# Designing a nanobody against a deazaflavin-dependent oxidoreductase

The target is a nitroreductase family deazaflavin-dependent oxidoreductase from the Terrabacteria group.

Target sequence: MAQIPDDLAAANRKLIGEFRAAGRSLPGRPLLLLTTTGARTGTARTTPMMYVRLDDRLLVIASAAGSPRHPDWYHNLVANPDVTVEVDGEEYRATARPADDRDALFARIEERYPFFTDHQAGVDRRIPVVELIRA

Starting nanobody, numbered sequentially: QVKLEESGGGLVQAGRSLRLSCAASEHLSFLRLIGWFRQAPGKERESVAVISNYGGEISYADSVKGRFTISRDNAKKTLYLQMNSLKPEDTAVYYCAAVYVGDGMRLSWGQGTQVTVSS

The predicted pose of the binder on its target:
């Protein structure tokens, strides 16, 4: 029986479970789990996402694969910047802060991952870069 | 933008084979090629062959088991579907699908490639 991809919630839970079972690190994949508080619901929302480390700063990029709107997790952390991060074998509380130096950071991110240039070119919104700062 | 490009479709006689390819334009660390789907005229899109986890668990629709084989070449960023012993009932537009995990999980589809199997 073939798996149905329309159930992204189930696929999301499976990836989260695999990540945690692997000790919160997947070799060769710069992945973290970000837990935000839903801006409308007040409930915890855990999202797997790529990260980039630049100069010891832990960064996540709200590109939503070049979608025209900011992802929900970005809206959530703007409303409540207290988040939980699971990365590199650890779980800790953090403050999520949209970067004031976004353009400089994004340019460096684009050099490493050129597909972000296409994501930015395809939308009118300025794709945020969010720093995750250990509390 | 995530781009998935299918190729290898065409018109073929029943009993023959085709091999479909799906190429991804993005870095595989953030894109997981997940499978092949098809849509026949007047029908809903259905799954054909899916790679369902890390470690390569594969699921096939009952109608294609033993005839179709999915494979993935990560170095070439390509997903394949080998379709043997084709039947007129396999006539459909075939789509590949991927999940982008750059900032949450998002489903992406290719444009589709037509497969027509004549009696």
């Amino acid at each position: 029986m073939a798996q149905i991809p329309d159930d992204l919630a189930a696929a999301n839970r499976k990836l989260i479970g695999e990540f945690r079972a692997a000790g919160r690190s997947l070799p060769g994949r710069p992945l973290l789990l970000l837990t935000t508080t839903g801006a409308r619901t007040g409930t915890a929302r855990t999202t797997p996402m790529m990260y980039v480390r630049l100069d010891d700063r832990l960064l996540v990029i709200a590109s939503a694969a070049g979608s025209p709107r900011h992802p929900d997790w970005y809206h959530n952390l703007v409303a409540n910047p207290d988040v939980t991060v699971e990365v590199d074998g650890e779980e800790y509380r953090a403050t999520a802060r949209p970067a004031d130096d976004r353009d400089a950071l994004f340019a460096r991110i684009e050099e490493r991952y050129p597909f972000f240039t296409d994501h930015q070119a395809g939308v009118d919104r300025r794709i945020p870069v969010v720093e995750l700062i250990r509390a | 933008q995530v781009k998935l490009e299918e190729s290898g479709g065409g018109l073929v006689q029943a009993g023959r084979s085709l091999r479909l390819s799906c190429a991804a334009s993005e870095h595989l660390s953030f894109l997981r090629l997940i499978g092949w789907f098809r849509q026949a005229p007047g029908k809903e899109r259905e799954s054909v062959a899916v790679i369902s986890n890390y470690g390569g668990e594969i699921s096939y629709a009952d109608s294609v088991k033993g005839r179709f084989t999915i494979s993935r070449d990560n170095a070439k960023k390509t997903l394949y579907l080998q379709m043997n012993s084709l039947k007129p009932e396999d006539t459909a537009v075939y789509y590949c699908a991927a999940v982008y995990v750059g900032d949450g999980m998002r489903l992406s589809w290719g444009q589709g490639t037509q497969v027509t199997v004549s009696s």

All structures and outcomes here are computed predictions, unverified by measurement.

## CDR3 and the target's N-terminal region

Trial 1. The starting binder has no reliable pose, so Met105 in CDR3 has no defined contacts. What does M105L do?

Prediction: It scores far above the start and becomes the current lead. Leu105 rests against target Ala11, Asn12 and Leu15, and its backbone hydrogen-bonds to Asn12. A hydrophobic side chain probably suits this helix face.

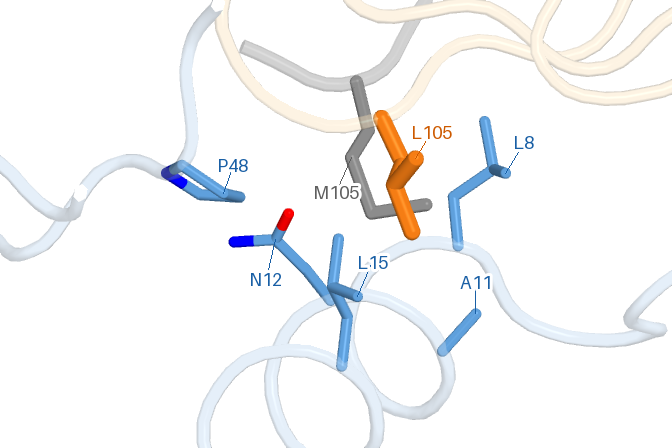
M105L beside target Ala11, Asn12 and Leu15, with the old side chain gray, the new one orange and target residues blue. Throughout, dashed lines are the polar contacts of just the one model drawn; only those that persist from model to model count as bonds in the text.

Trial 2. Arg32 in CDR1 contacts target Leu15, while Val50 in CDR2 grazes target Met1 and Ala2. How does R32V+V50M fare?

Prediction: It scores below the current lead. Val32 still meets Leu15 and the new methionine meets Met1, but binder Leu105 loses its hydrogen bond. That loss may matter, though neither mutation can be singled out.

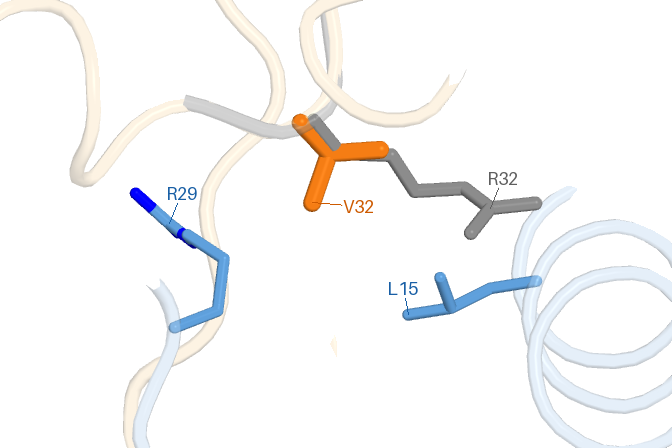
R32V near target Leu15 and Arg29, with the old binder overlaid on the new pose.

Trial 3. Leu33 in CDR1 lies against target Ile4. What follows from L33K?

Prediction: The mutation is predicted to impair binding. Lys33 finds no stable partner, and binder Leu105 loses its hydrogen bond and its contact with target Leu15. A charge probably fits poorly beside the nonpolar isoleucine.

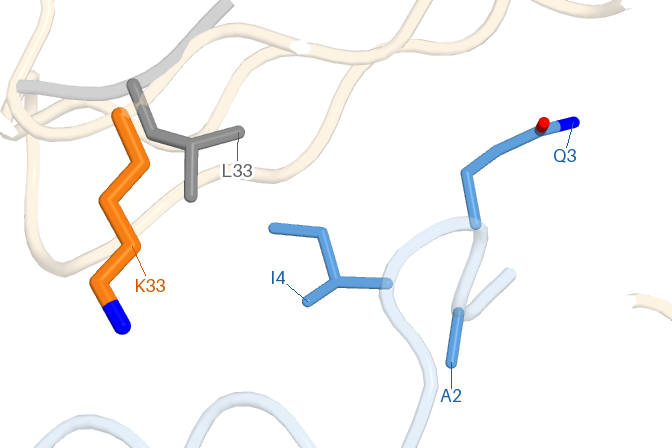
L33K beside target Ala2, Gln3 and Ile4.

## CDR1 and CDR3 around the target's strands

Trial 4. The backbone of binder Ser29 hydrogen-bonds to target Arg29, and binder Gly104 skims target Asn12, Thr47 and Pro48. What about S29F+G104D?

Prediction: The pair scores far below the current lead, and no reliable pose remains. Aspartate may crowd the space glycine occupied, but this trial cannot separate the mutations.

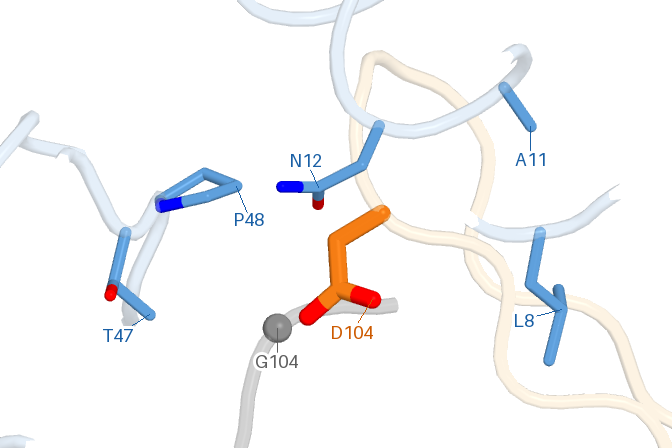
G104D overlaid on the earlier design's pose, near target Asn12, Thr47 and Pro48.

Trial 5. Gly102 in CDR3 only brushes target Ala64, Ala65 and Trp73. How does G102L compare?

Prediction: It is predicted to improve binding and joins the current lead. Leu102 packs against target Ala65 and Phe115 and forms a backbone-to-backbone hydrogen bond with target Met50. Binder Asp103 gains a hydrogen bond to Trp73. Added hydrophobic packing and strand pairing apparently outweigh some lost CDR1 contacts.

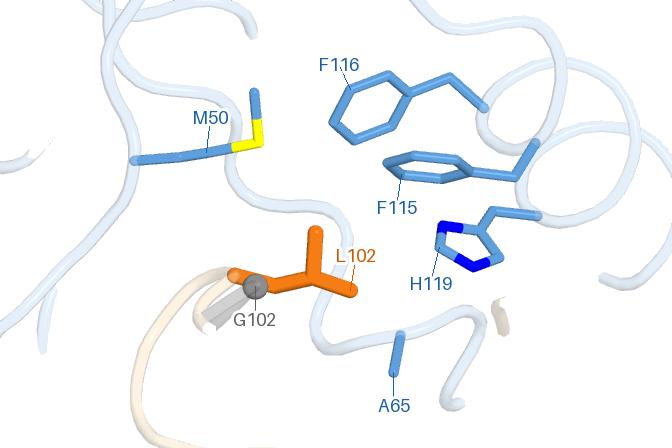
G102L near target Met50, Ala65 and Phe115, with the old binder overlaid on the new pose.

Trial 6. Binder Glu26 contacts target Phe115. Binder Asp103 touches target Met49 and Trp73, hydrogen-bonding to the latter. What does E26R+D103G do?

Prediction: It is predicted to impair binding greatly, and the binder can no longer be placed reliably. Glycine removes a carboxylate suited to tryptophan's ring NH and may loosen CDR3, although Arg26 could also contribute.

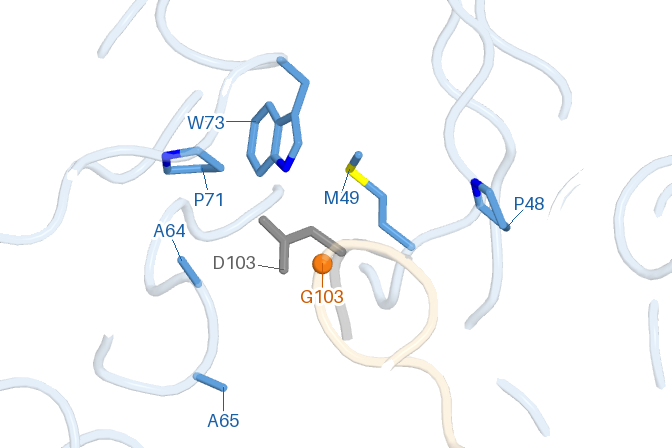
D103G beside target Met49, Ala64 and Trp73.

Trial 7. Binder Ser29 now only grazes target Arg29. What happens with S29F alone?

Prediction: It scores about level with the current lead and is not kept. Phe29 reaches target Pro30, Met50, Tyr113 and Phe115, while binder Asp103 leaves target Met49, perhaps offsetting the gain. This tolerance suggests G104D was the problem in trial 4, although the lead has since changed.

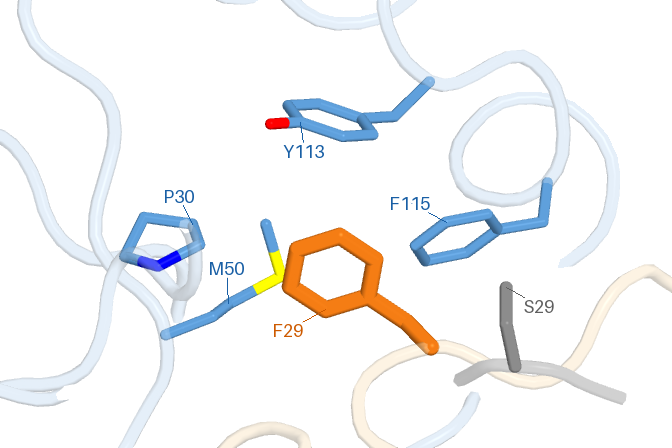
S29F near target Pro30, Met50, Tyr113 and Phe115, with the old binder overlaid on the new pose.

Trial 8. Binder Leu105 sits on target Ala11, Asn12 and Leu15. What does the reversal L105M do?

Prediction: Predicted binding is essentially unchanged, and leucine stays. Met105 keeps the packing on Ala11 and Leu15 and the backbone hydrogen bond to Asn12. With binder Leu102 perhaps anchoring the loop, either hydrophobic residue now seems adequate.

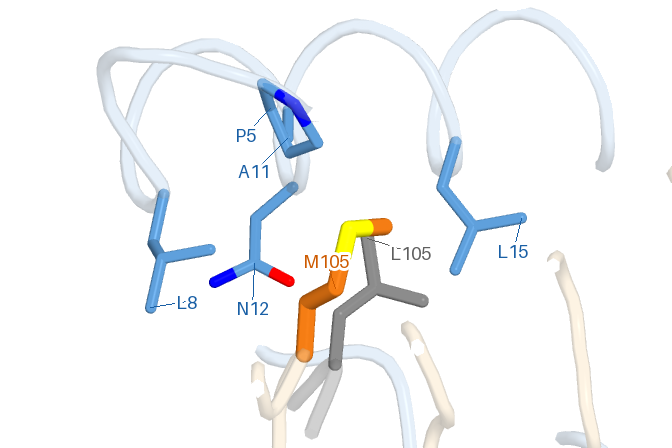
L105M beside target Ala11, Asn12 and Leu15.

Trial 9. Binder Leu102 engages target Met50, Ala65 and Phe115, and binder Arg106 lies over target Ala64 and Ala65. How does L102G+R106K fare?

Prediction: It scores below the current lead. Neither new residue holds a lasting contact. Undoing the gain of trial 5 could explain this, so the effect of lysine remains unknown.

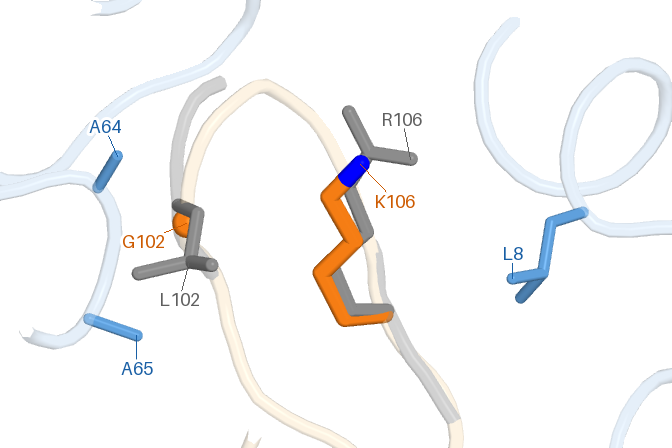
L102G+R106K near target Leu8, Ala64 and Ala65, with the old binder overlaid on the new pose.

## The interface rim

Trial 10. Glu26 in CDR1 touches target Phe115, and Ser59 in CDR2 touches target Met1. What comes of E26L+S59R?

Prediction: It roughly ties with the current lead, which stands. Arg59 retains Met1, while binder Leu26 has no consistent partner. The glutamate's contact seems dispensable, or is offset by gains such as binder Phe30 reaching target Pro30.

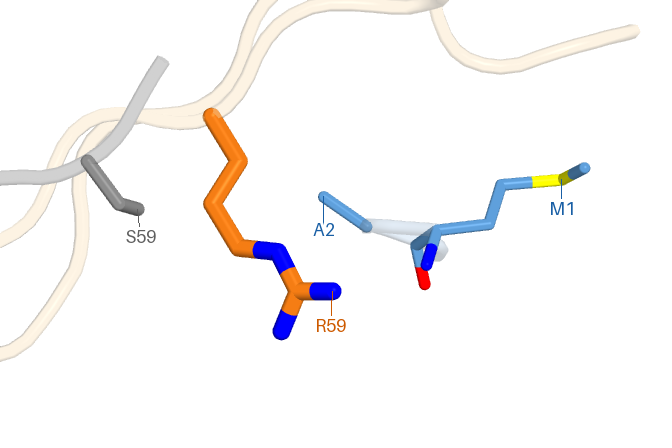
S59R beside target Met1 and Ala2.

## CDR3 between helix and strands

Trial 11. Binder Leu33 now lightly touches target Ala2, Gln3 and Ile4, and binder Val101 rests on target Leu31 and Met49. What does L33K+V101T do?

Prediction: The pair is predicted to impair binding sharply. Thr101 keeps both neighbours and Lys33 grazes Gln3, so contacts alone explain little. Burying a hydroxyl among hydrophobic residues may add to the cost already seen for L33K.

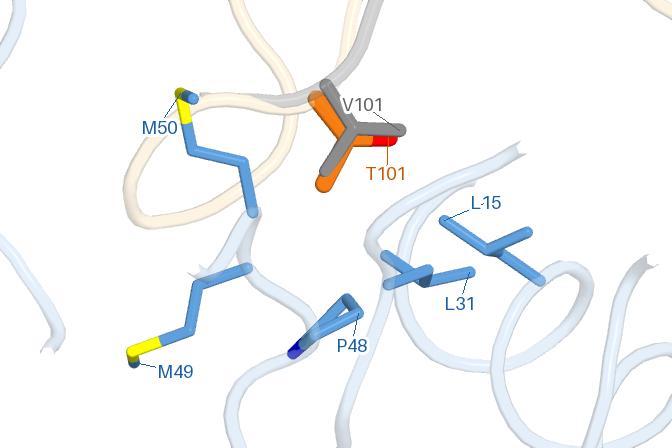
V101T beside target Leu31 and Met49.

Trial 12. Binder Val101 contacts target Leu31 and Met49, while binder Leu105 holds target Ala11, Asn12 and Leu15. How does V101Y+L105P compare?

Prediction: It scores far below the current lead. Tyr101 instead meets target Asn12, Leu15 and Pro48 and hydrogen-bonds to the Ala11 backbone. Pro105, which has no backbone NH, touches target Leu8 and Asn12 without the hydrogen bond. Tyrosine's bulk, proline's backbone or both may be responsible.

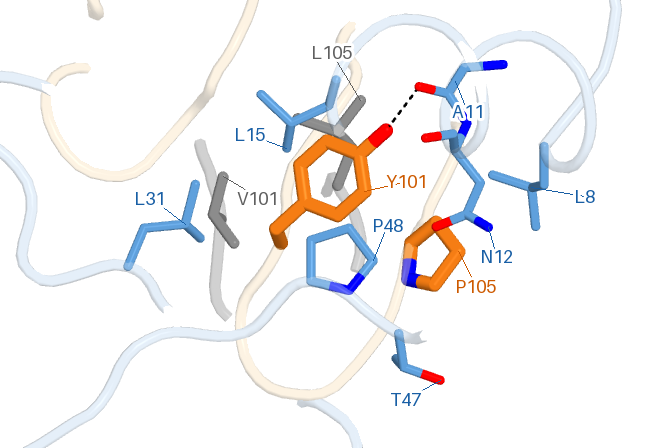
V101Y+L105P near target Ala11, Asn12, Leu15 and Leu31.

Trial 13. Binder Phe30 packs against target Met50, Tyr113 and Phe115, and binder Gly104 shares a backbone hydrogen bond with target Pro48. What about F30L+G104L?

Prediction: This pair is predicted to impair binding severely, leaving no dependable pose. As in trial 4, a side chain at 104 may not fit, though losing the aromatic ring could matter too.

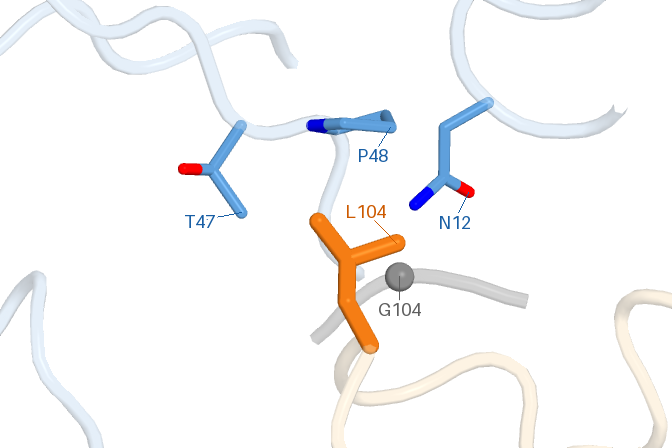
G104L beside target Asn12, Thr47 and Pro48.

## The target loop around Arg29

Trial 14. Binder Phe30 lies against target Met50, Tyr113 and Phe115. What does F30W change?

Prediction: The variant scores about the same as the current lead and is set aside. Trp30 keeps Tyr113 and trades the others for target Arg29, suggesting that this surface accepts either aromatic ring.

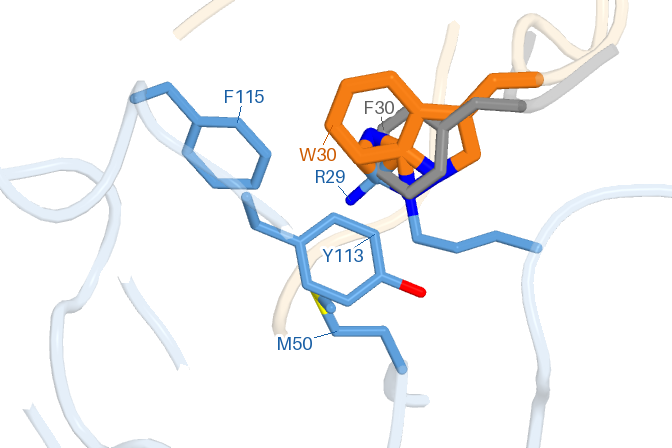
F30W near target Arg29, Met50, Tyr113 and Phe115.

Trial 15. Binder Ser29 makes marginal contact with target Arg29. How does S29A fare?

Prediction: Expected binding hardly moves, so serine remains. Ala29 just reaches target Gly28. Since phenylalanine is also tolerated, this side chain probably contributes little overall.

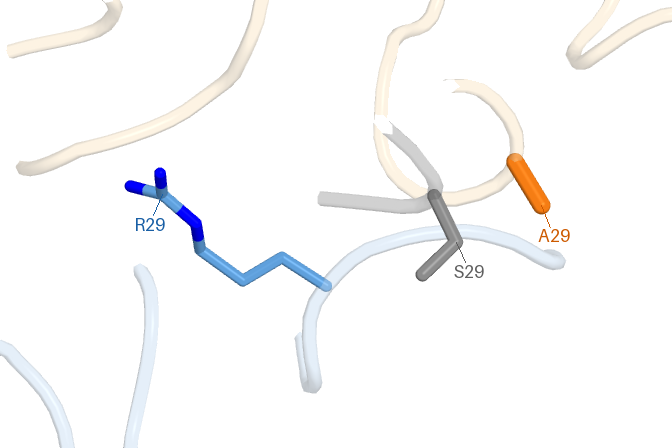
S29A beside target Arg29.

Trial 16. Leu28 in CDR1 has no persistent target contact, and Tyr54 in CDR2 leans on target Arg29. What does L28D+Y54F do?

Prediction: It scores above the current lead and replaces it. Phe54 nestles among target Leu15, Leu26, Arg29 and Leu31, and its backbone hydrogen-bonds to Arg29. Asp28 only brushes that arginine. Losing the hydroxyl may let the ring settle among the leucines, and aspartate may add charge attraction, but neither is tested alone.

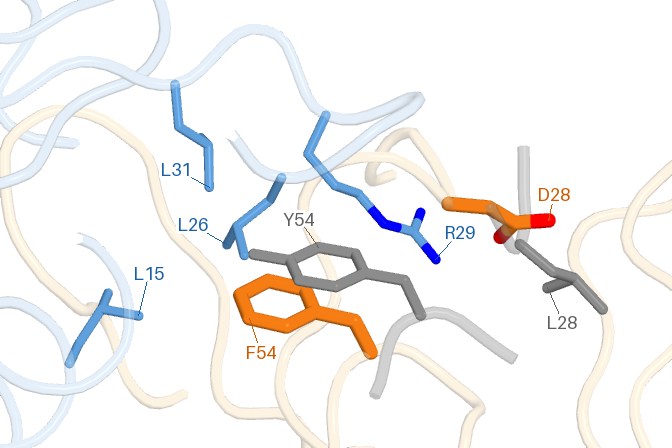
L28D+Y54F near target Leu15, Leu26, Arg29 and Leu31.

## The target strand at Pro48

Trial 17. The backbone of binder Gly104 hydrogen-bonds to that of target Pro48. What follows from G104E?

Prediction: It scores far below the current lead. Glu104 loses the bond and merely skims target Thr47 and Pro48. Binder Glu26 and His27 lose contacts, and binder Arg32 approaches the like-charged target Arg29. This single mutation supports the inference that the position needs glycine's small size or flexibility.

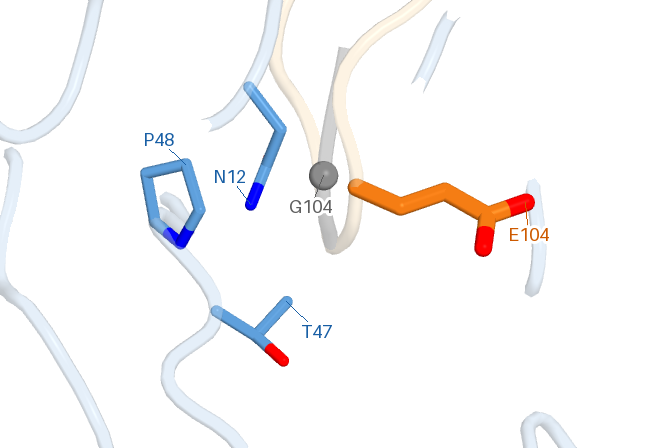
G104E beside target Asn12, Thr47 and Pro48.

## The whole interface

The best design carries L28D+Y54F+G102L+M105L. It scores far above the start, with moderate confidence in its predicted interface.

Final sequence: QVKLEESGGGLVQAGRSLRLSCAASEHDSFLRLIGWFRQAPGKERESVAVISNFGGEISYADSVKGRFTISRDNAKKTLYLQMNSLKPEDTAVYYCAAVYVLDGLRLSWGQGTQVTVSS

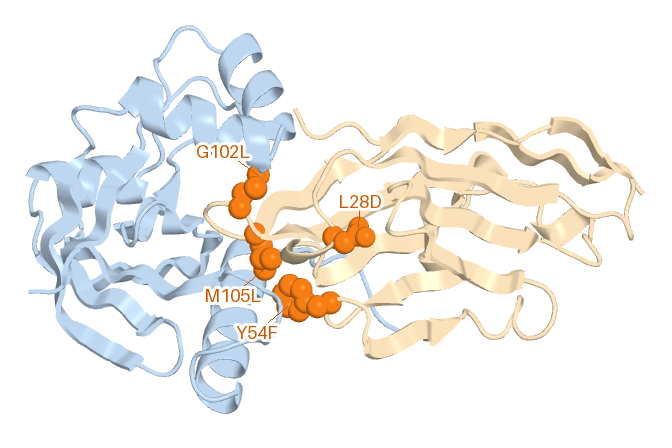
The final complex, with the target pale blue, the binder pale orange and side chains that differ from the start as orange spheres.

The predictions favor a CDR3 that bridges the target's N-terminal helix and its strand at Pro48 to Met50. Hydrophobic binder residues carry much of this: valine at 101, leucine at 102, and leucine or, once Leu102 is present, methionine at 105. Backbone hydrogen bonds at 102, 104 and 105 appear to secure the loop, helped by binder Asp103 bonding to target Trp73.

Outside CDR3, they favor binder Phe54 against the target's leucines, tested only with Asp28, and accept either phenylalanine or tryptophan at 30. Binder positions 29 and 59 appear tolerant. The predictions argue most clearly against replacing Gly104 or putting lysine at 33. From paired mutations, they also caution against polar or bulky residues at 101, glycine at 103 and proline at 105.